The target is an antirestriction protein: MERYDLSEARIYVGTYAKYNEGSLRGKWIDLSECYDQDEFMEVCHELHQDEEEPELMFQDWENIPEELIDEGHLDSNFFELRDELENLDGMNVSAFWIWVENTGKDLTESVYYLMRQFNSAFVGRYVNKEEFAREIVSMEHELSEFAERYFDYDKYADELFDEGYWFESGYVFRDE

The starting nanobody, numbered sequentially along its chain: EVQLVESGGGLVQAGGSLRLSCVASGITISNRIMAWYRQPPGNERDWVATITSQREFYADSVKGRFTVSRDNAKNTLYLQMNSLEPEDTATYYCWDEEEDIWGQGTLVTVSS

All structures here, and all verdicts on whether a swap helps, harms or maintains binding, come from computation rather than measurement.

## Variant 1: position 53

Q: In the binder's CDR2 loop, Ser53 hydrogen-bonds to target Asp60 through its backbone and its side chain. What happens with leucine in place of Ser53?

A: The predicted effect is strongly negative, and no reliable bound arrangement emerges. Leucine has no hydroxyl to offer the aspartate, which probably accounts for the loss. The starting design remains the template, the best design so far and the basis for the next variant.

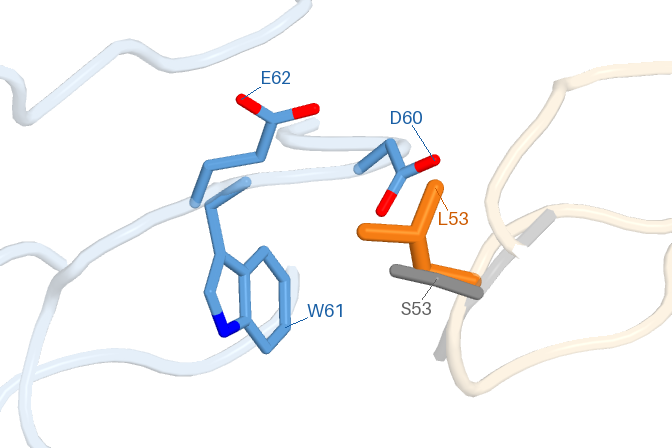
Leucine (orange) in place of binder Ser53 (gray), overlaid on the template's pose, with target Asp60, Trp61 and Glu62 (blue). The close-ups each come from a single predicted structure, whose polar contacts are dashed; the text counts only contacts that most of the models share.

## Variant 2: position 98

Q: Binder Glu98, in CDR3, has no consistent contact with the target. Does proline in place of Glu98 matter?

A: It does, with a large negative predicted effect and no dependable placement on the target. Lost contacts cannot explain this. Proline restricts the backbone and may distort the loop, including neighbouring Glu97, which does touch the target.

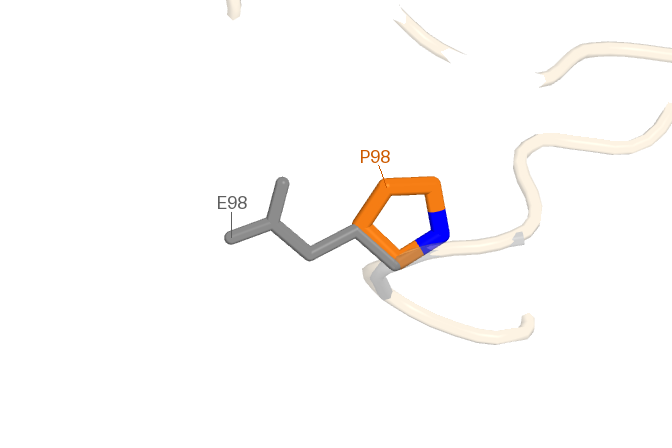
Proline in place of binder Glu98, overlaid on the template's pose, with no target residue near enough to show.

## Variant 3: position 53

Q: Histidine can both donate and accept hydrogen bonds. How does histidine in place of Ser53 fare, given that this binder serine bonds to target Asp60?

A: The predicted effect is sharply negative, and the binder's position becomes uncertain. Since both leucine and histidine fall short, the site seems to need a group that is compact as well as polar. Serine stays.

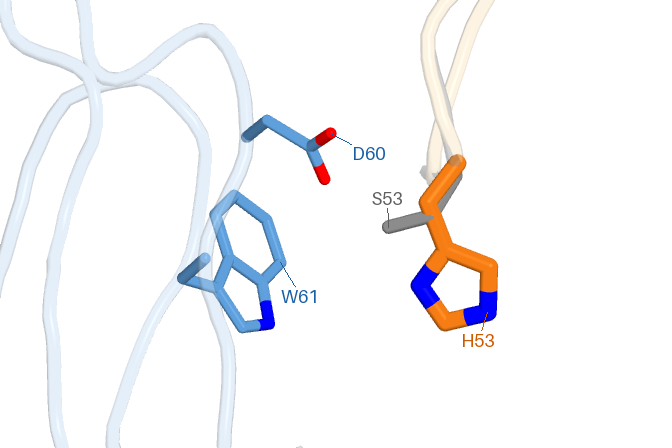
Histidine in place of binder Ser53, beside target Asp60 and Trp61.

## Variant 4: position 97

Q: Glu97, in the binder's CDR3, rests against target Tyr12. What should we expect from threonine in place of Glu97?

A: A strongly negative predicted effect, with no trustworthy complex to inspect. Threonine is shorter, uncharged and branched near the backbone, so it may fail to reach the aromatic ring or may reshape the loop. The template is unchanged.

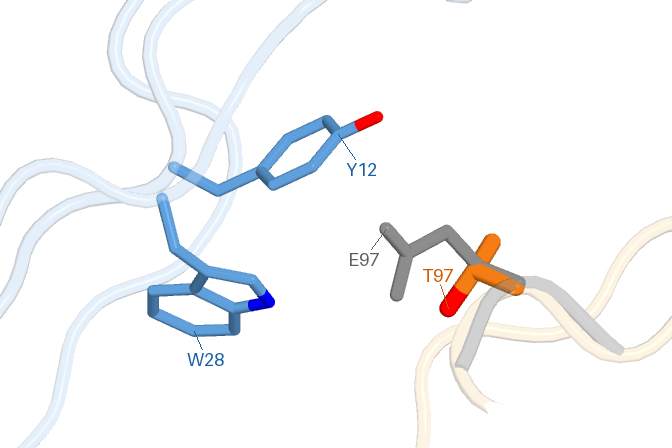
Threonine in place of binder Glu97, overlaid on the template's pose, near target Tyr12 and Trp28.

## Variant 5: positions 31 and 55

Q: Binder Asn31, in CDR1, only grazes target Asp60, while binder Arg55, in CDR2, forms a salt bridge with target Glu71. What follows from glutamine in place of Asn31 together with tyrosine in place of Arg55?

A: The predicted effect is strongly positive, and this variant becomes the template, carrying both swaps forward. Gln31 still only brushes target Asp60. Tyr55 lies against target Gln59, Trp61 and Glu71 and hydrogen-bonds to the backbone of that glutamate. A broad ring plausibly gains more from this surface than a flexible arginine gains from its charge pair. The contacts point toward position 55, but neither swap is tested alone, so the credit belongs to the pair.

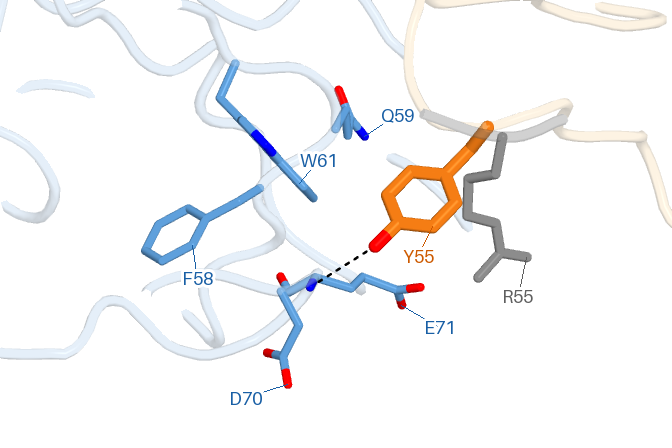
Tyrosine in place of binder Arg55, with target Phe58, Gln59, Trp61, Asp70 and Glu71.

## Variant 6: positions 52 and 58

Q: In CDR2, binder Thr52 hydrogen-bonds to the backbone of target Gln59 and nestles against target Gln59 and Asp60. Binder Tyr58 only skims target Tyr19 in this template. What about isoleucine in place of Thr52 and leucine in place of Tyr58?

A: Together they have a heavily negative predicted effect, leaving the binding mode unresolved. Isoleucine keeps threonine's branching but lacks its hydroxyl, so the missing hydrogen bond is a reasonable suspect. Removing the ring at position 58 may also contribute. Neither swap is kept.

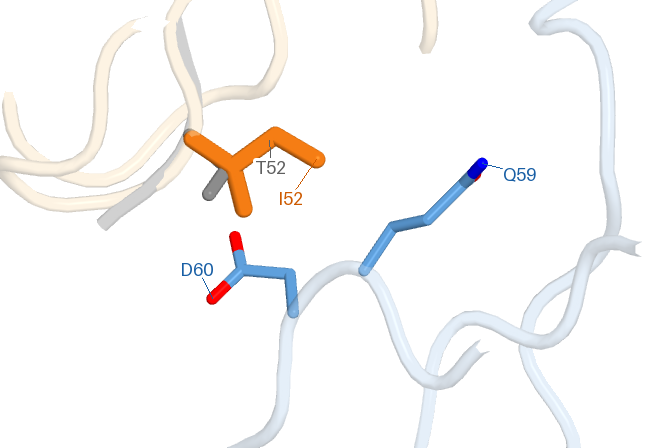
Isoleucine in place of binder Thr52, overlaid on the template's pose, beside target Gln59 and Asp60.

## Variant 7: positions 55 and 57

Q: Binder Tyr55 covers target Gln59, Trp61 and Glu71, and its CDR2 neighbour Phe57 sits against target Tyr19, Met57 and Gln59. Where do asparagine in place of Tyr55 and tryptophan in place of Phe57 take us?

A: Far below the template: the predicted effect is negative, and no convincing complex forms. Asparagine probably covers too little surface, while tryptophan may be too bulky for its site. Either or both could be responsible.

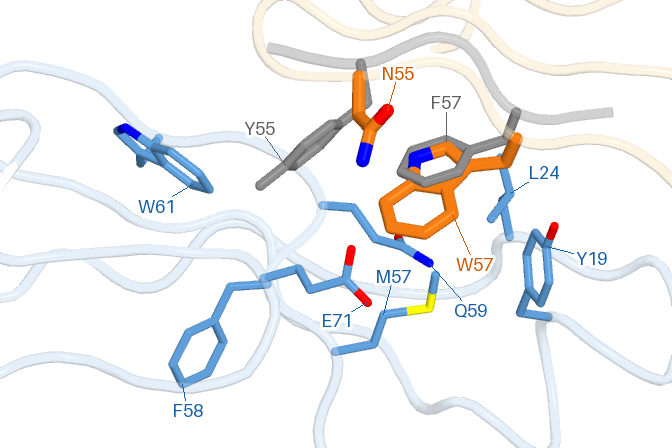
Asparagine in place of binder Tyr55 and tryptophan in place of binder Phe57, with target residues including Tyr19, Met57, Gln59, Trp61 and Glu71.

## Variant 8: positions 53 and 55

Q: Binder Ser53 bonds to target Asp60, and binder Tyr55 leans on target Gln59, Trp61 and Glu71. What if glycine in place of Ser53 accompanies asparagine in place of Tyr55?

A: The template stands, because the predicted effect is strongly negative. The binder cannot be placed with confidence. Losing the serine hydroxyl and the tyrosine ring likely weakens adjacent parts of the interface, and glycine may also loosen the loop.

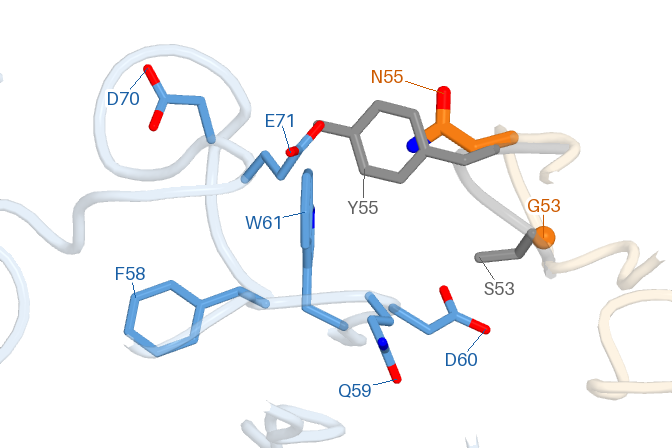
Glycine in place of binder Ser53 and asparagine in place of binder Tyr55, overlaid on the template's pose, near target Gln59, Asp60, Trp61 and Glu71.

## Variant 9: position 57

Q: The ring of binder Phe57 meets target Tyr19, Met57 and Gln59. Tyrosine in place of Phe57 adds just a hydroxyl. What does that do?

A: Its predicted effect is positive, and Tyr57 joins the template. The ring keeps the same partners and gains a hydrogen bond to target Glu71. With no other swap involved, the likely explanation is that the hydroxyl reaches the acidic residue without disturbing the existing fit.

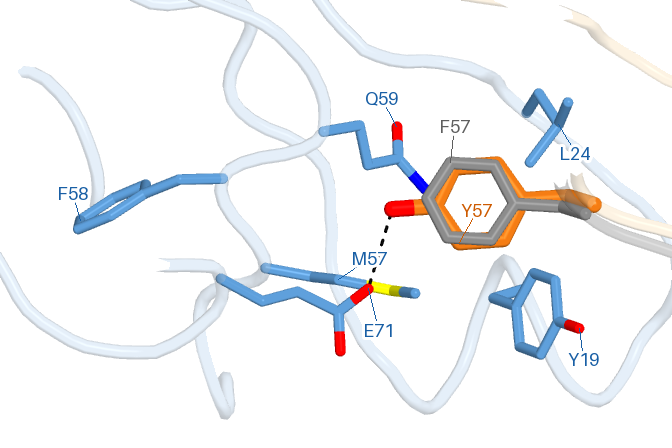
Tyrosine in place of binder Phe57, with target Tyr19, Leu24, Met57, Phe58, Gln59 and Glu71.

## Variant 10: positions 53 and 55

Q: Consider glycine in place of Ser53, the binder's hydrogen-bonding partner for target Asp60. Add leucine in place of Tyr55, whose ring lies on target Gln59, Trp61 and Glu71. How does this pair compare with the template?

A: The predicted effect is negative by a wide margin, with no well-defined docking. Leucine is hydrophobic but lacks a flat aromatic face, and glycine has no hydroxyl. Glycine is never tested alone here, so the blame cannot be divided. Both swaps are dropped.

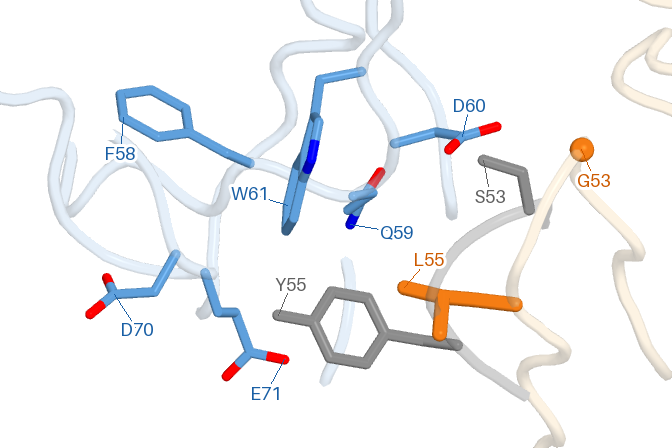
Glycine in place of binder Ser53 and leucine in place of binder Tyr55, near target Gln59, Asp60, Trp61 and Glu71.

## Variant 11: position 55

Q: Binder Tyr55 both presses on target Gln59, Trp61 and Glu71 and hydrogen-bonds to the Glu71 backbone. What comes of phenylalanine in place of Tyr55?

A: The predicted effect is about neutral. Phe55 contacts the same residues without the hydrogen bond, suggesting that the ring does most of the work. A hydroxyl thus appears useful at position 57 yet dispensable at 55. The template retains Tyr55.

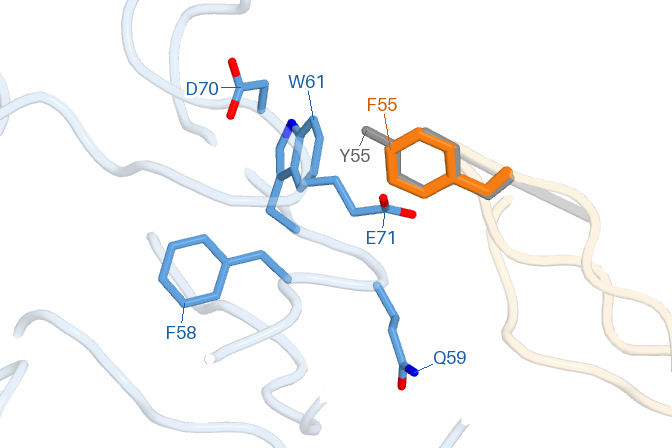
Phenylalanine in place of binder Tyr55, with target Phe58, Gln59, Trp61, Asp70 and Glu71.

## Variant 12: positions 33 and 58

Q: Binder Ile33, in CDR1, fits against target Tyr12, Trp28 and Asp60, whereas binder Tyr58 hardly meets target Tyr19. How does the design respond to valine in place of Ile33 and histidine in place of Tyr58?

A: A large negative effect is predicted, and the bound orientation is unclear. Valine is one carbon smaller and may leave a gap beside the target's aromatic rings, though the histidine could also be at fault. The template keeps both original residues.

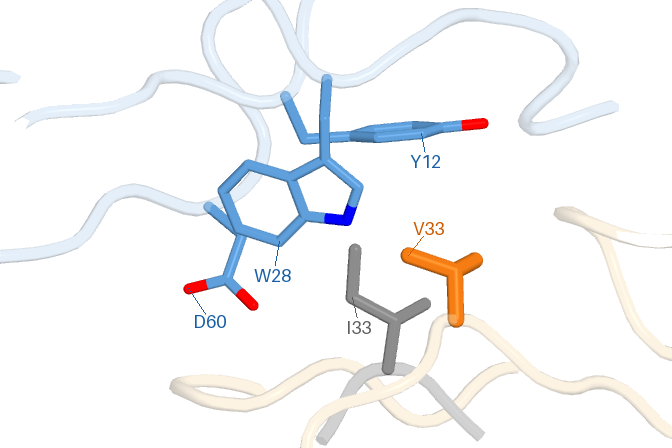
Valine in place of binder Ile33, beside target Tyr12, Trp28 and Asp60.

## Variant 13: positions 54 and 55

Q: In CDR2, binder Gln54 lies along target Asp60 and Trp61, and binder Tyr55 along target Gln59, Trp61 and Glu71. What results from valine in place of Gln54 with aspartate in place of Tyr55?

A: This pair is set aside for its strongly negative predicted effect. Without a credible complex, we can only infer why. Aspartate removes the ring and would bring negative charge near target Glu71, while valine lacks glutamine's reach and polarity.

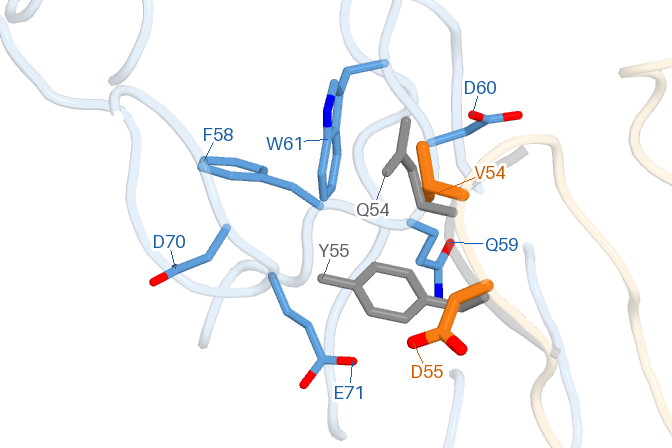
Valine in place of binder Gln54 and aspartate in place of binder Tyr55, near target Gln59, Asp60, Trp61, Asp70 and Glu71.

## Variant 14: positions 57 and 58

Q: Binder Tyr57 contacts target Tyr19, Met57 and Gln59 and hydrogen-bonds to target Glu71. Binder Tyr58 lightly touches target Tyr19. What do leucine in place of Tyr57 and histidine in place of Tyr58 bring?

A: Their predicted effect is steeply negative, so the template holds. Leu57 keeps only the contact with target Tyr19, and His58 remains marginal there. The lost reach to target Met57, Gln59 and Glu71 is a plausible cause. Still, every variant that replaces binder Tyr58 fares badly, always alongside another swap, so that residue may matter more than its contacts suggest.

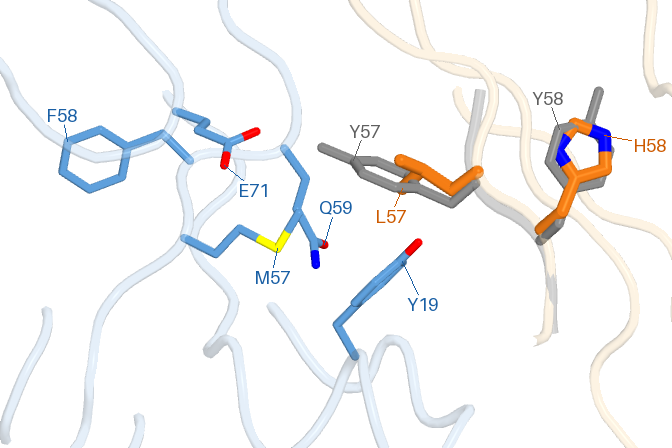
Leucine in place of binder Tyr57 and histidine in place of binder Tyr58, with target Tyr19, Met57, Phe58, Gln59 and Glu71.

## Variant 15: position 50

Q: Thr50, in the binder's CDR2, sits against target Leu24. What is the consequence of serine in place of Thr50?

A: Little changes overall, and the predicted effect is essentially neutral. Lacking threonine's methyl group, Ser50 scarcely reaches target Leu24, while the backbone of binder Tyr58 regains a hydrogen bond to target Tyr19 that it has in the starting design. These changes may offset each other, or both may be minor. Thr50 stays.

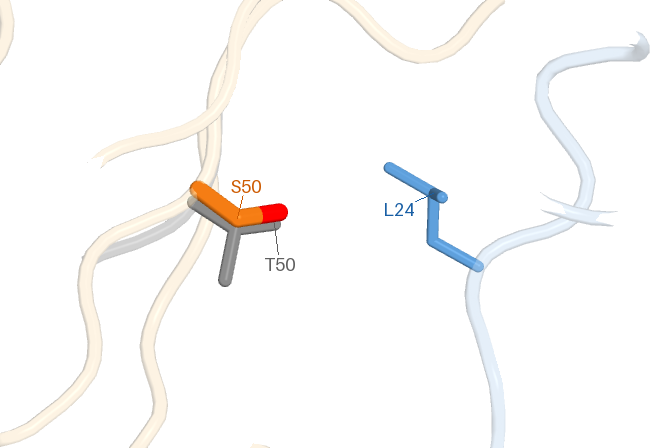
Serine in place of binder Thr50, beside target Leu24.

## What this target wants

The best design overall is variant 9: EVQLVESGGGLVQAGGSLRLSCVASGITISQRIMAWYRQPPGNERDWVATITSQYEYYADSVKGRFTVSRDNAKNTLYLQMNSLEPEDTATYYCWDEEEDIWGQGTLVTVSS

It carries glutamine in place of Asn31, tyrosine in place of Arg55 and tyrosine in place of Phe57. Relative to the start, the predicted effect is strongly positive, although confidence in the modelled interface is only moderate.

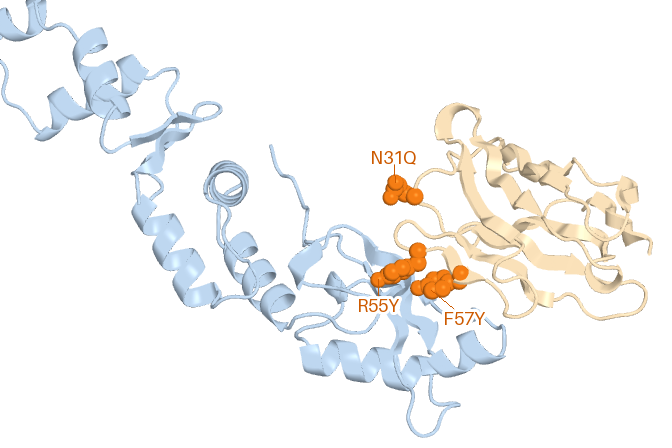
The whole final complex, with the target in pale blue, the binder in pale orange and the side chains that differ from the start as orange spheres.

The predictions favor an interface carried by CDR2, with aromatic rings at binder positions 55 and 57. Either tyrosine or phenylalanine suits position 55, against target Gln59, Trp61 and Glu71. Tyrosine is preferred at 57, where it rests on target Tyr19, Met57 and Gln59 and bonds to Glu71. Small hydroxyl-bearing residues appear to suit positions 52 and 53, which bond to the backbone of target Gln59 and to target Asp60 respectively, with the clearest evidence for Ser53.

Around this core, the predictions favor keeping binder Ile33 and Glu97 beside target Tyr12 and Trp28, and binder Gln54 beside target Asp60 and Trp61. Position 50 accepts threonine or serine. The binder's framework Trp47 meets target Tyr19, Gly22 and Leu24 but is untested.

The predictions argue against bulky residues at binder position 53, threonine at 97 and proline at 98. Less decisively, because the evidence comes from paired swaps, they also discourage trimming Ile33, replacing Thr52, Gln54 or Tyr58, and giving up the ring at 55 or 57.